User: The target is a thiol-disulfide isomerase or thioredoxin from Alteromonadaceae, and the binder is a nanobody. Residues are numbered sequentially along each chain.

Target sequence: MRHFSRITRKLCLPVLIVTTLLTQGVMAKQPAPDLLLTTATGQHKLSDYQGQVVYLDFWASWCKPCQRSFPWMNAMQQKYAGRGFTVVAINVDTDRKLADQFLAMLPATFPVAFDPEGTAPALYKVPGMPTSYLIDHTGQLRLAHQGFHIQKQNQYEQEIVTLLEEMESSQ

Starting nanobody: EVQLVESGGGLVQPGGSLRLSCVGSGRSFSDYTMGWYRQAPGQEPEFLARIFRPGFTVYADSVKGRFTISRDLAKSTVYLQMDYLKPEDTAVYYCNALDARELRRAWGQGTQVTVSS

Folding the sequences together gives this model.
């Protein structure tokens, strides 16, 4: 005679606590890909700015938020150039006349390079315009921004200041 | 290490002009980002101008349109042309070199500029 005991086994699975670290939009340090920069006056490399904190900005004449970022980038250039900061702006217009019209309305006080072939945004895997990168004084990518949000201007400036302070501490 | 020597300072009347020179020795001058700063007594140093390795130039708003940075790589010399000088331009002027590869700075000893009637 077999007695059937009616006990439903509750499956006690060990709770595996998987702690996922959410990356907070801060890039792991990696070398910024070097770029050939074709400017109105000649060619040079992005690596020629090593020793400066670099705000690398990808823009186009059809980019409405770029009309807001340019005055801010000029202000940051003016405010922090003495501490070893520079903007480097990469234009991606295929028609140079459109870029020139934009710059006539919103002059840059910083280096502007022209990349109608789109080599630089492809190398950086730029998802849209504007996209910006902060590169520290050793040439490492530190931060990336997609878009330009007016409410975040203080945050953007503080990120520049943090890298400048880091450079000053290392010198 | 590059060594830097400034010259060309002096006494000048308001509205006058001076050209400062900064001569470097050592490694090739083309390997450096060069800058000009000034310091008046009791004030923090003020950035004036920079010329990057590729030749791009940046100016402080206080001197834009009056001061011009330039260089002669063959002479290992960077210049500051100062026009329309004002009494508030009175300071000790320093040049600075940054070796972008080694991330090291060098400073000159400075040259006095006095703008007075």

Every structure and outcome we discuss is a model's prediction; nothing here has been measured in a laboratory.

The first candidate carries two mutations, Pro54→Ile and Phe56→Tyr. In the starting design, the binder's Pro54 lies against the target's His44 and Asp48, and its Phe56 against the target's Phe110 and Pro111. Is this pair bad news for binding?

Advisor: Yes, the prediction is bad news: the candidate ranks below the starting design, which remains the working design. The model finds no reliable placement for either new side chain, so there are no new contacts to explain the drop, and the two mutations can't be judged separately.

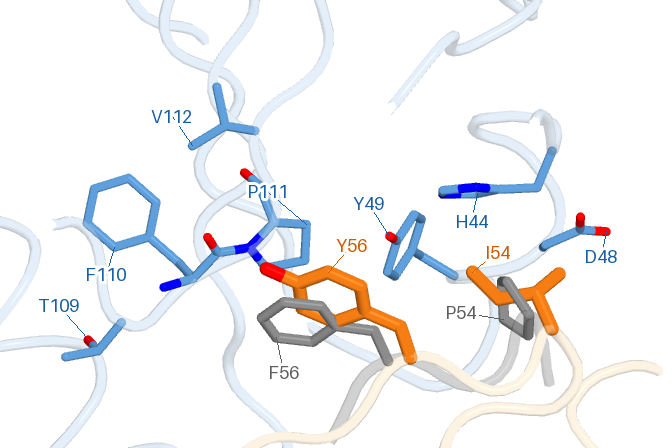
Pro54→Ile and Phe56→Tyr near the target's His44, Asp48, Phe110 and Pro111, with old side chains gray, new ones orange and target residues blue. These views use one predicted model apiece and draw its polar contacts as dashes; the discussion ignores those that don't recur across predictions.

User: Now Pro54→Asn alone, replacing the same proline beside the target's His44 and Asp48. Does predicted binding go down?

Advisor: Yes, it goes down, and the working design is unchanged. This time the loss belongs to position 54 alone. Asn54 has no dependable modelled position, though, so the contacts don't say why.

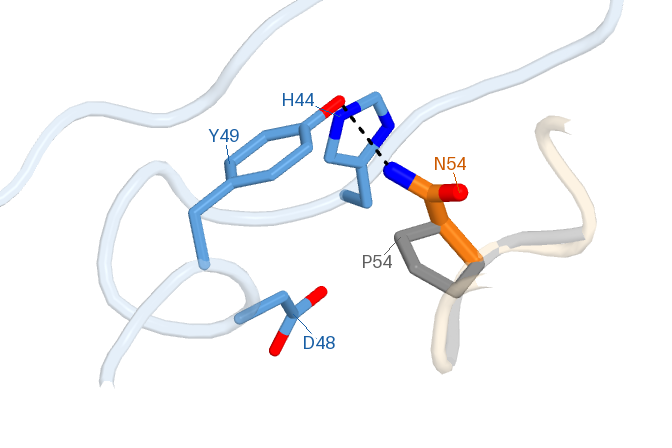
Pro54→Asn beside the target's His44, Asp48 and Tyr49.

User: The next candidate combines Arg50→Ser with Val58→Ile. The side chain of the binder's Arg50 hydrogen-bonds to the backbone of the target's Ala81, while Val58 only grazes the target's Gln77, Ala81 and Thr109. Is this a neutral change?

Advisor: No, it is predicted to be detrimental, so the working design stays. Neither new residue is placed with confidence. One plausible reason is that serine, much shorter than arginine, can't easily reach Ala81, but the candidate doesn't separate that from any effect of Ile58.

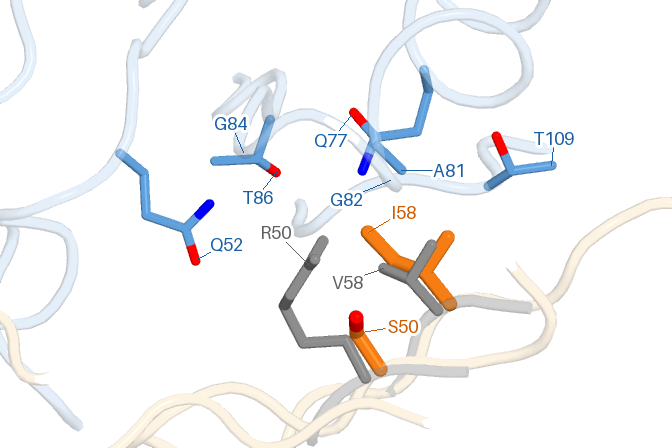
Arg50→Ser and Val58→Ile near the target's Gln77, Ala81, Gly82 and Thr109.

User: Val58→Ile comes back, now with Ala100→Val. The binder's Ala100 makes only slight contact with the target's Gln50. Is this pair bad news?

Advisor: No, it's good news, and by a large predicted margin. The candidate becomes the working design, so Ile58 and Val100 are carried forward. The contacts hardly move: Ile58 lightly touches the target's Gln77, Ala81 and Thr86, and Val100 still brushes Gln50. Both new side chains are slightly larger and greasier, which may help, but contacts this faint don't account for so big a gain, or show which mutation matters.

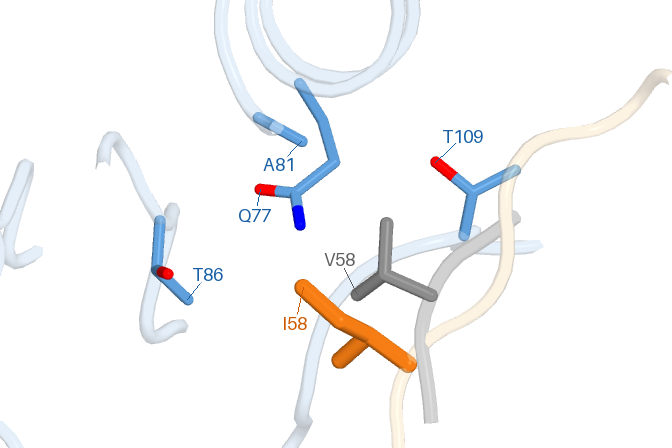
Val58→Ile near the target's Gln77, Ala81, Thr86 and Thr109.

User: On that design, Arg53→Asn is paired with Arg104→Tyr. The binder's Arg53 forms a salt bridge with the target's Asp48; Arg104 has only marginal contact with the target's Gln171. Does predicted binding go down?

Advisor: Yes, it goes down steeply, and the working design stays. Neither replacement has a trustworthy pose. Asparagine carries no charge, so it can't form a salt bridge with Asp48, and that probably contributes. The share due to Tyr104 is unknown.

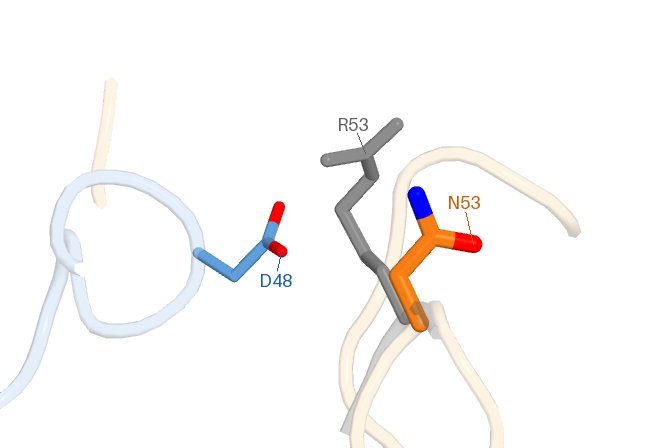
Arg53→Asn, laid onto the earlier design's pose, beside the target's Asp48.

User: Next is a single mutation, Val100→Met, at the residue that brushes the target's Gln50. Is it neutral?

Advisor: No, it's predicted to be detrimental, and Val100 is kept. Met100 does gain firmer contact with Gln50. Elsewhere, however, the binder's Pro54 loses its contact with the target's His44, and Leu103 loses its own with Gln50. The longer side chain may be disturbing its neighbors, so that a local gain costs more than it brings.

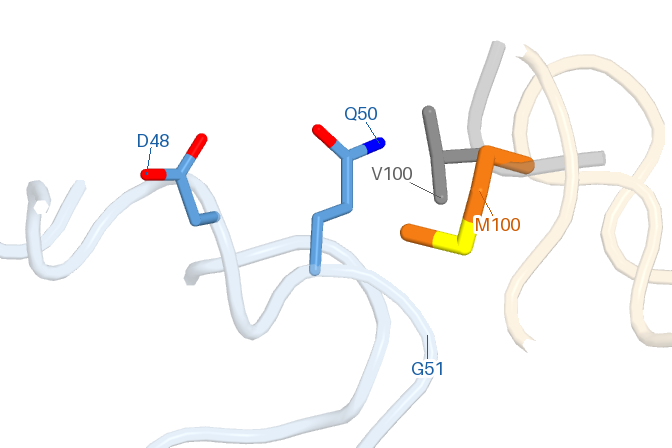
Val100→Met near the target's Asp48, Gln50 and Gly51.

User: Then Arg53→Lys with Phe56→Asp. Arg53 still bridges to the target's Asp48, and Phe56 now sits against the target's His44 and Tyr49. Bad news?

Advisor: Yes, very bad news in the prediction, and the working design stands. Lys53 keeps the salt bridge and also leans on Asp48. Asp56 hydrogen-bonds to the target's Tyr49 and touches Pro111, while the binder's Phe52 picks up contacts with Thr86 and Pro111. With the bridge intact, the likelier culprit is the swap of a large aromatic ring for a small, charged side chain, though the pair doesn't prove it.

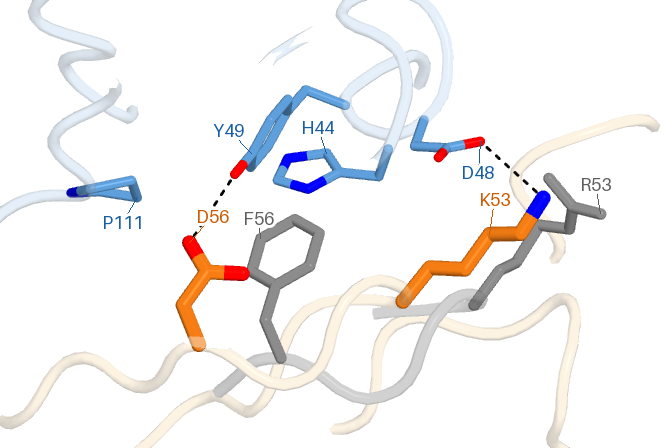
Arg53→Lys and Phe56→Asp near the target's His44, Asp48, Tyr49 and Pro111.

User: What about Arg50→Trp with Val100→His? Arg50 still hydrogen-bonds to the backbone of Ala81 on the target, and Val100 still skims Gln50. Does predicted binding go down?

Advisor: Yes, far down, and neither mutation is kept. The model can't place either side chain convincingly. Tryptophan is bulky and lacks arginine's charge, so it is probably a poor stand-in at position 50, but His100 may share the blame.

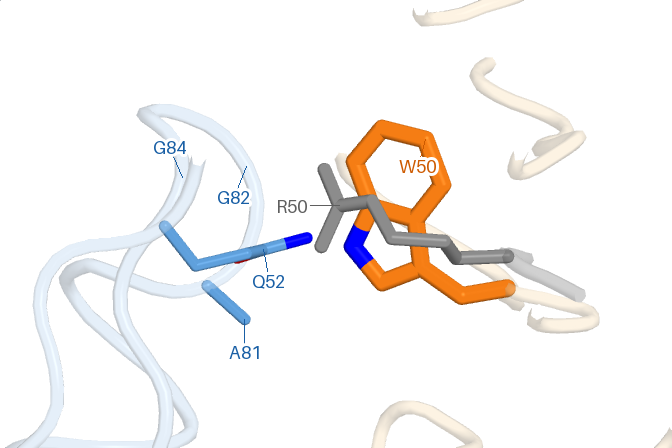
Arg50→Trp near the target's Gln52, Ala81, Gly82 and Gly84.

User: Pro54→Lys and Leu98→Thr come next. Pro54 touches the target's His44 and Asp48, and the binder's Leu98 rests on the target's Gly51. Is the pair neutral?

Advisor: No, it's strongly detrimental by prediction, and the working design is unchanged. A lysine near the acidic Asp48 might sound attractive, yet no reliable pose shows it making use of that charge. Thr98 is also unresolved, so the contacts leave the result unexplained.

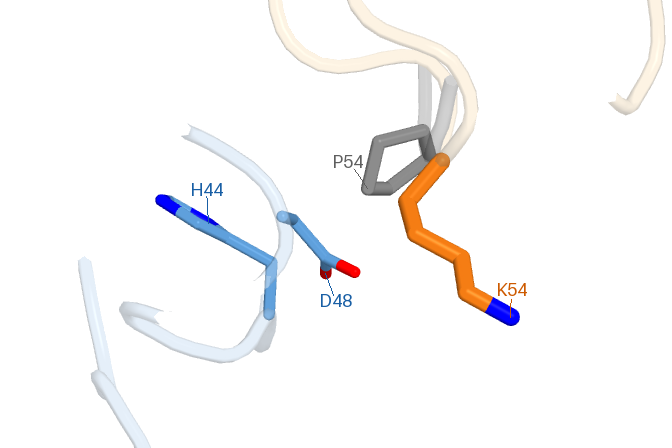
Pro54→Lys beside the target's His44 and Asp48.

User: Now Phe52→Thr with Arg105→Leu. The binder's Phe52 lies against the target's Tyr49 and Gln52, and Arg105 lightly meets the target's Gly51, Gln52 and Gly84. Bad news?

Advisor: Yes, the predicted loss is large, and both original residues stay. No new contacts can be read with confidence. Threonine is smaller and more polar than phenylalanine, so it probably covers Tyr49 less well; losing arginine's charge at 105 could matter too.

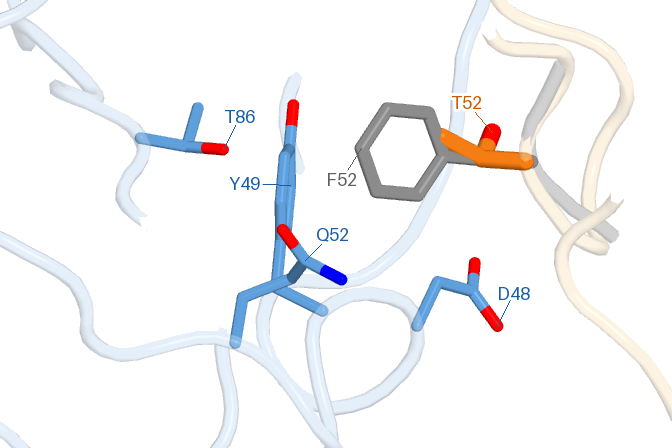
Phe52→Thr, laid onto the earlier design's pose, near the target's Asp48, Tyr49, Gln52 and Thr86.

User: Arg104→Ser is tried alone. Arg104 has only that marginal contact with the target's Gln171. Does predicted binding go down?

Advisor: No, it goes up instead, and Ser104 joins the working design. Ser104 makes no lasting contact with the target, so the improvement doesn't come from a visible new interaction. The contacts don't explain it.

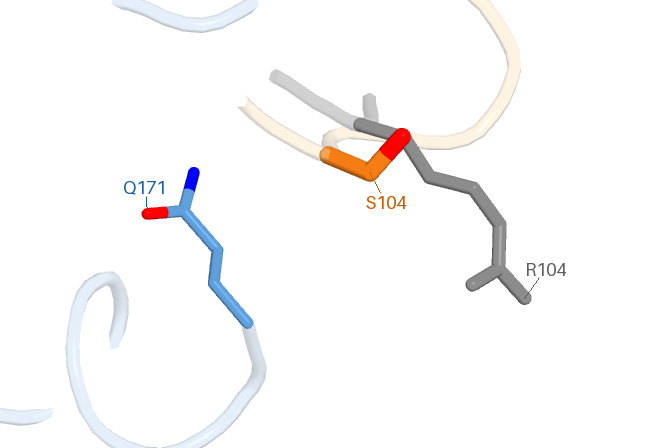
Arg104→Ser near the target's Gln171.

User: With Ser104 in place, the next candidate has Leu103→Ala and Arg105→Gly. The backbone of the binder's Leu103 hydrogen-bonds to the target's Gln171, and Arg105 grazes Gly51, Gly84, Met167 and Gln171. Neutral?

Advisor: No, it's predicted to be severely detrimental, and the working design holds. Neither new residue has a dependable pose. Both mutations strip away most of a side chain, and the lost bulk is a reasonable suspect, but the two can't be told apart.

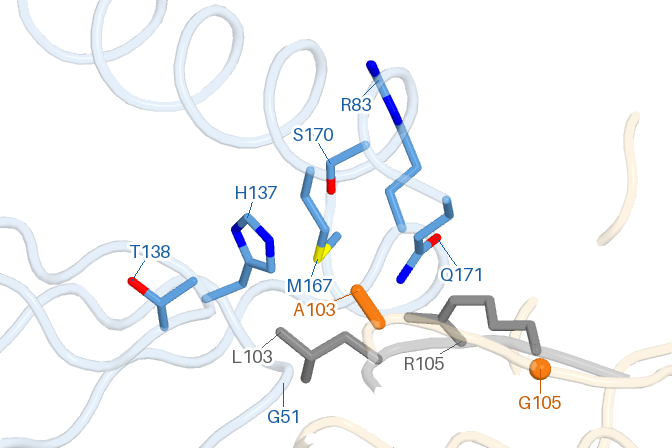
Leu103→Ala and Arg105→Gly, laid onto the earlier design's pose, near the target's Gly51, His137, Thr138, Met167 and Gln171.

User: Next, Leu103→Tyr with Ile58→Val. Leu103 has that same backbone bond to Gln171, and the binder's Ile58 now rests on the target's Pro111. Is this bad news?

Advisor: Yes, very bad news as modelled, and Leu103 and Ile58 remain. Yet Tyr103 looks busy: it keeps the backbone bond, adds a hydrogen bond to the target's Gln50, and lies against Gln50, Gly51, His137 and Thr138. Val58 still touches Pro111. Meanwhile, the binder's Arg50 loses its hydrogen bond and contact with the target's Gln52. The larger tyrosine may be pushing the fit out of balance; more contacts don't guarantee a better prediction.

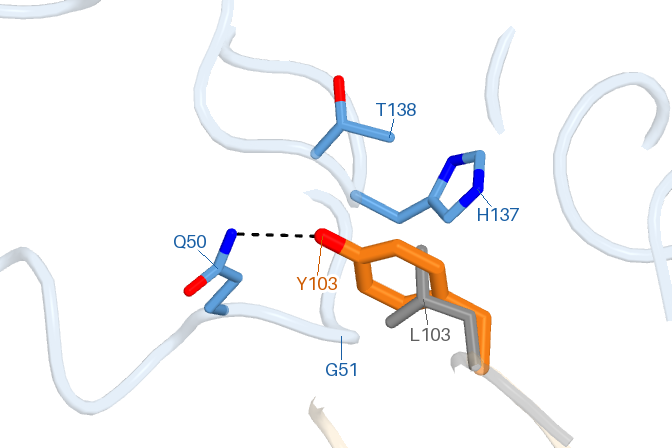
Leu103→Tyr near the target's Gln50, Gly51, His137 and Thr138.

User: Then Phe52→Leu with Pro54→Ser. Phe52 covers the target's Tyr49 and Gln52, while Pro54 touches Asp48. Does predicted binding go down?

Advisor: No, it goes up, and both mutations enter the working design. Leu52 sits against the target's Asp48 and Tyr49, and Ser54 hydrogen-bonds to Asp48. The binder's Arg53 adds a hydrogen bond to the backbone of Ser47 and contact with Asp48, and Phe56 reaches Thr39. In exchange, Arg50 loses a hydrogen bond to Gln52, and Phe56 its contact with Tyr49. The stronger polar engagement around Asp48 probably helps, though credit can't be split between the two mutations.

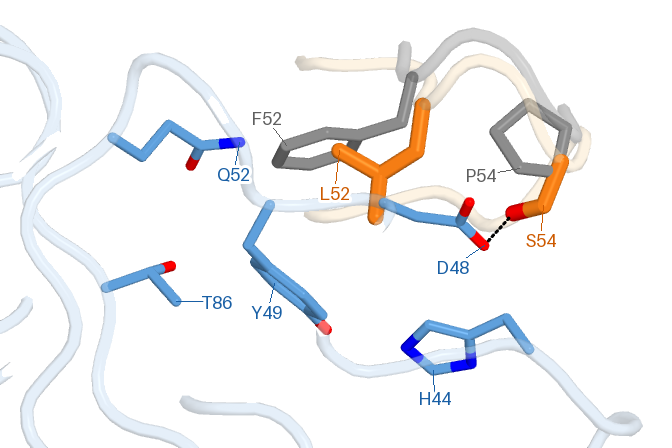
Phe52→Leu and Pro54→Ser near the target's His44, Asp48, Tyr49 and Gln52.

User: Now Phe56→Leu alone. Phe56 lies against the target's Thr39, His44 and Pro111. Is it neutral?

Advisor: No, it's highly detrimental in the prediction, and Phe56 stays. Leu56 keeps only His44. The binder's Ser54 gains contact with His44 but loses its hydrogen bond to Asp48, and Arg53 loses its bond to the Ser47 backbone. Leucine is greasy but has no aromatic ring, which suggests that the ring itself matters here.

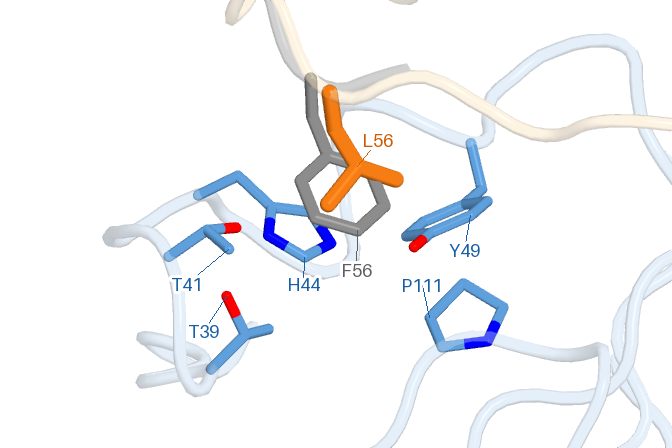
Phe56→Leu near the target's Thr39, His44, Tyr49 and Pro111.

User: Last, Ser54→Gly with Phe56→Tyr. Ser54 hydrogen-bonds to the target's Asp48, and Phe56 covers Thr39, His44 and Pro111. Bad news?

Advisor: Neither good nor bad: predicted binding is about level, so the working design keeps Ser54 and Phe56. Gly54 only skims Asp48, but Tyr56 retains all three of phenylalanine's contacts. Keeping the aromatic ring may be why little changes, although opposing effects could also cancel.

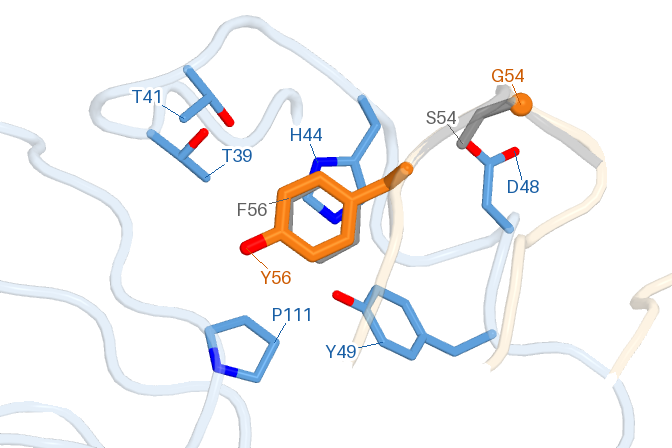
Ser54→Gly and Phe56→Tyr, with the old binder laid onto the new pose, near the target's Thr39, His44, Asp48 and Pro111.

User: Which design is best overall, and what does this target want from a binder?

Advisor: The best is the working design with Leu52, Ser54, Ile58, Val100 and Ser104, predicted to bind far better than the starting nanobody.

Final nanobody: EVQLVESGGGLVQPGGSLRLSCVGSGRSFSDYTMGWYRQAPGQEPEFLARILRSGFTIYADSVKGRFTISRDLAKSTVYLQMDYLKPEDTAVYYCNALDVRELSRAWGQGTQVTVSS

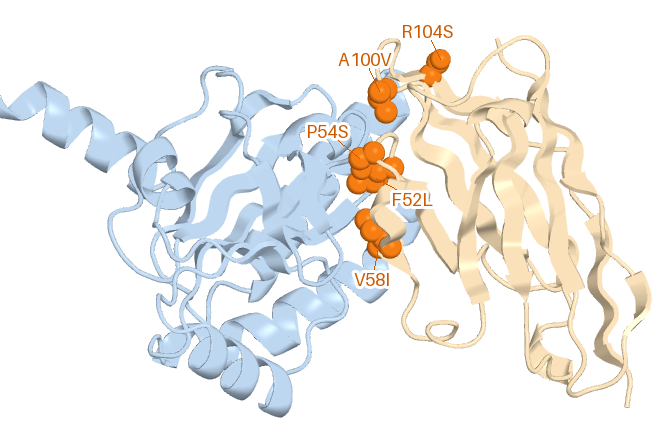
The whole final complex, target pale blue and binder pale orange, with the side chains that differ from the start as orange spheres.

The predictions favor an aromatic residue at binder position 56, against the target's Thr39, His44 and Pro111. Leucine alone fails there, aspartate fails in a pair, and tyrosine looks tolerable in the final setting. Position 53 favors a positive charge facing Asp48, though lysine's bridge didn't rescue its pair. Arginine suits position 50, where its side chain bonds to the Ala81 backbone; serine and tryptophan both lost, each with a partner mutation.

At 52, a greasy side chain against Tyr49 seems preferable to threonine. At 54, serine works alongside Leu52 and glycine is tolerated beside Tyr56, whereas asparagine lost alone, and isoleucine and lysine lost in pairs. Leucine looks best at 103, since both a smaller and a larger replacement did badly, again in pairs. Arg105, which bonds to the Gly51 backbone in the final model, and Leu98, resting on Gly51, are also best left alone on the present, paired evidence.

Around the edge, Val100 is favored over methionine, Ser104 over arginine, and Ile58 is a reasonable but unisolated choice. Avoid giving up the ring at 56 or the charge at 53, and don't enlarge side chains just to collect contacts: Met100 and Tyr103 both gained them while the predicted binding fell.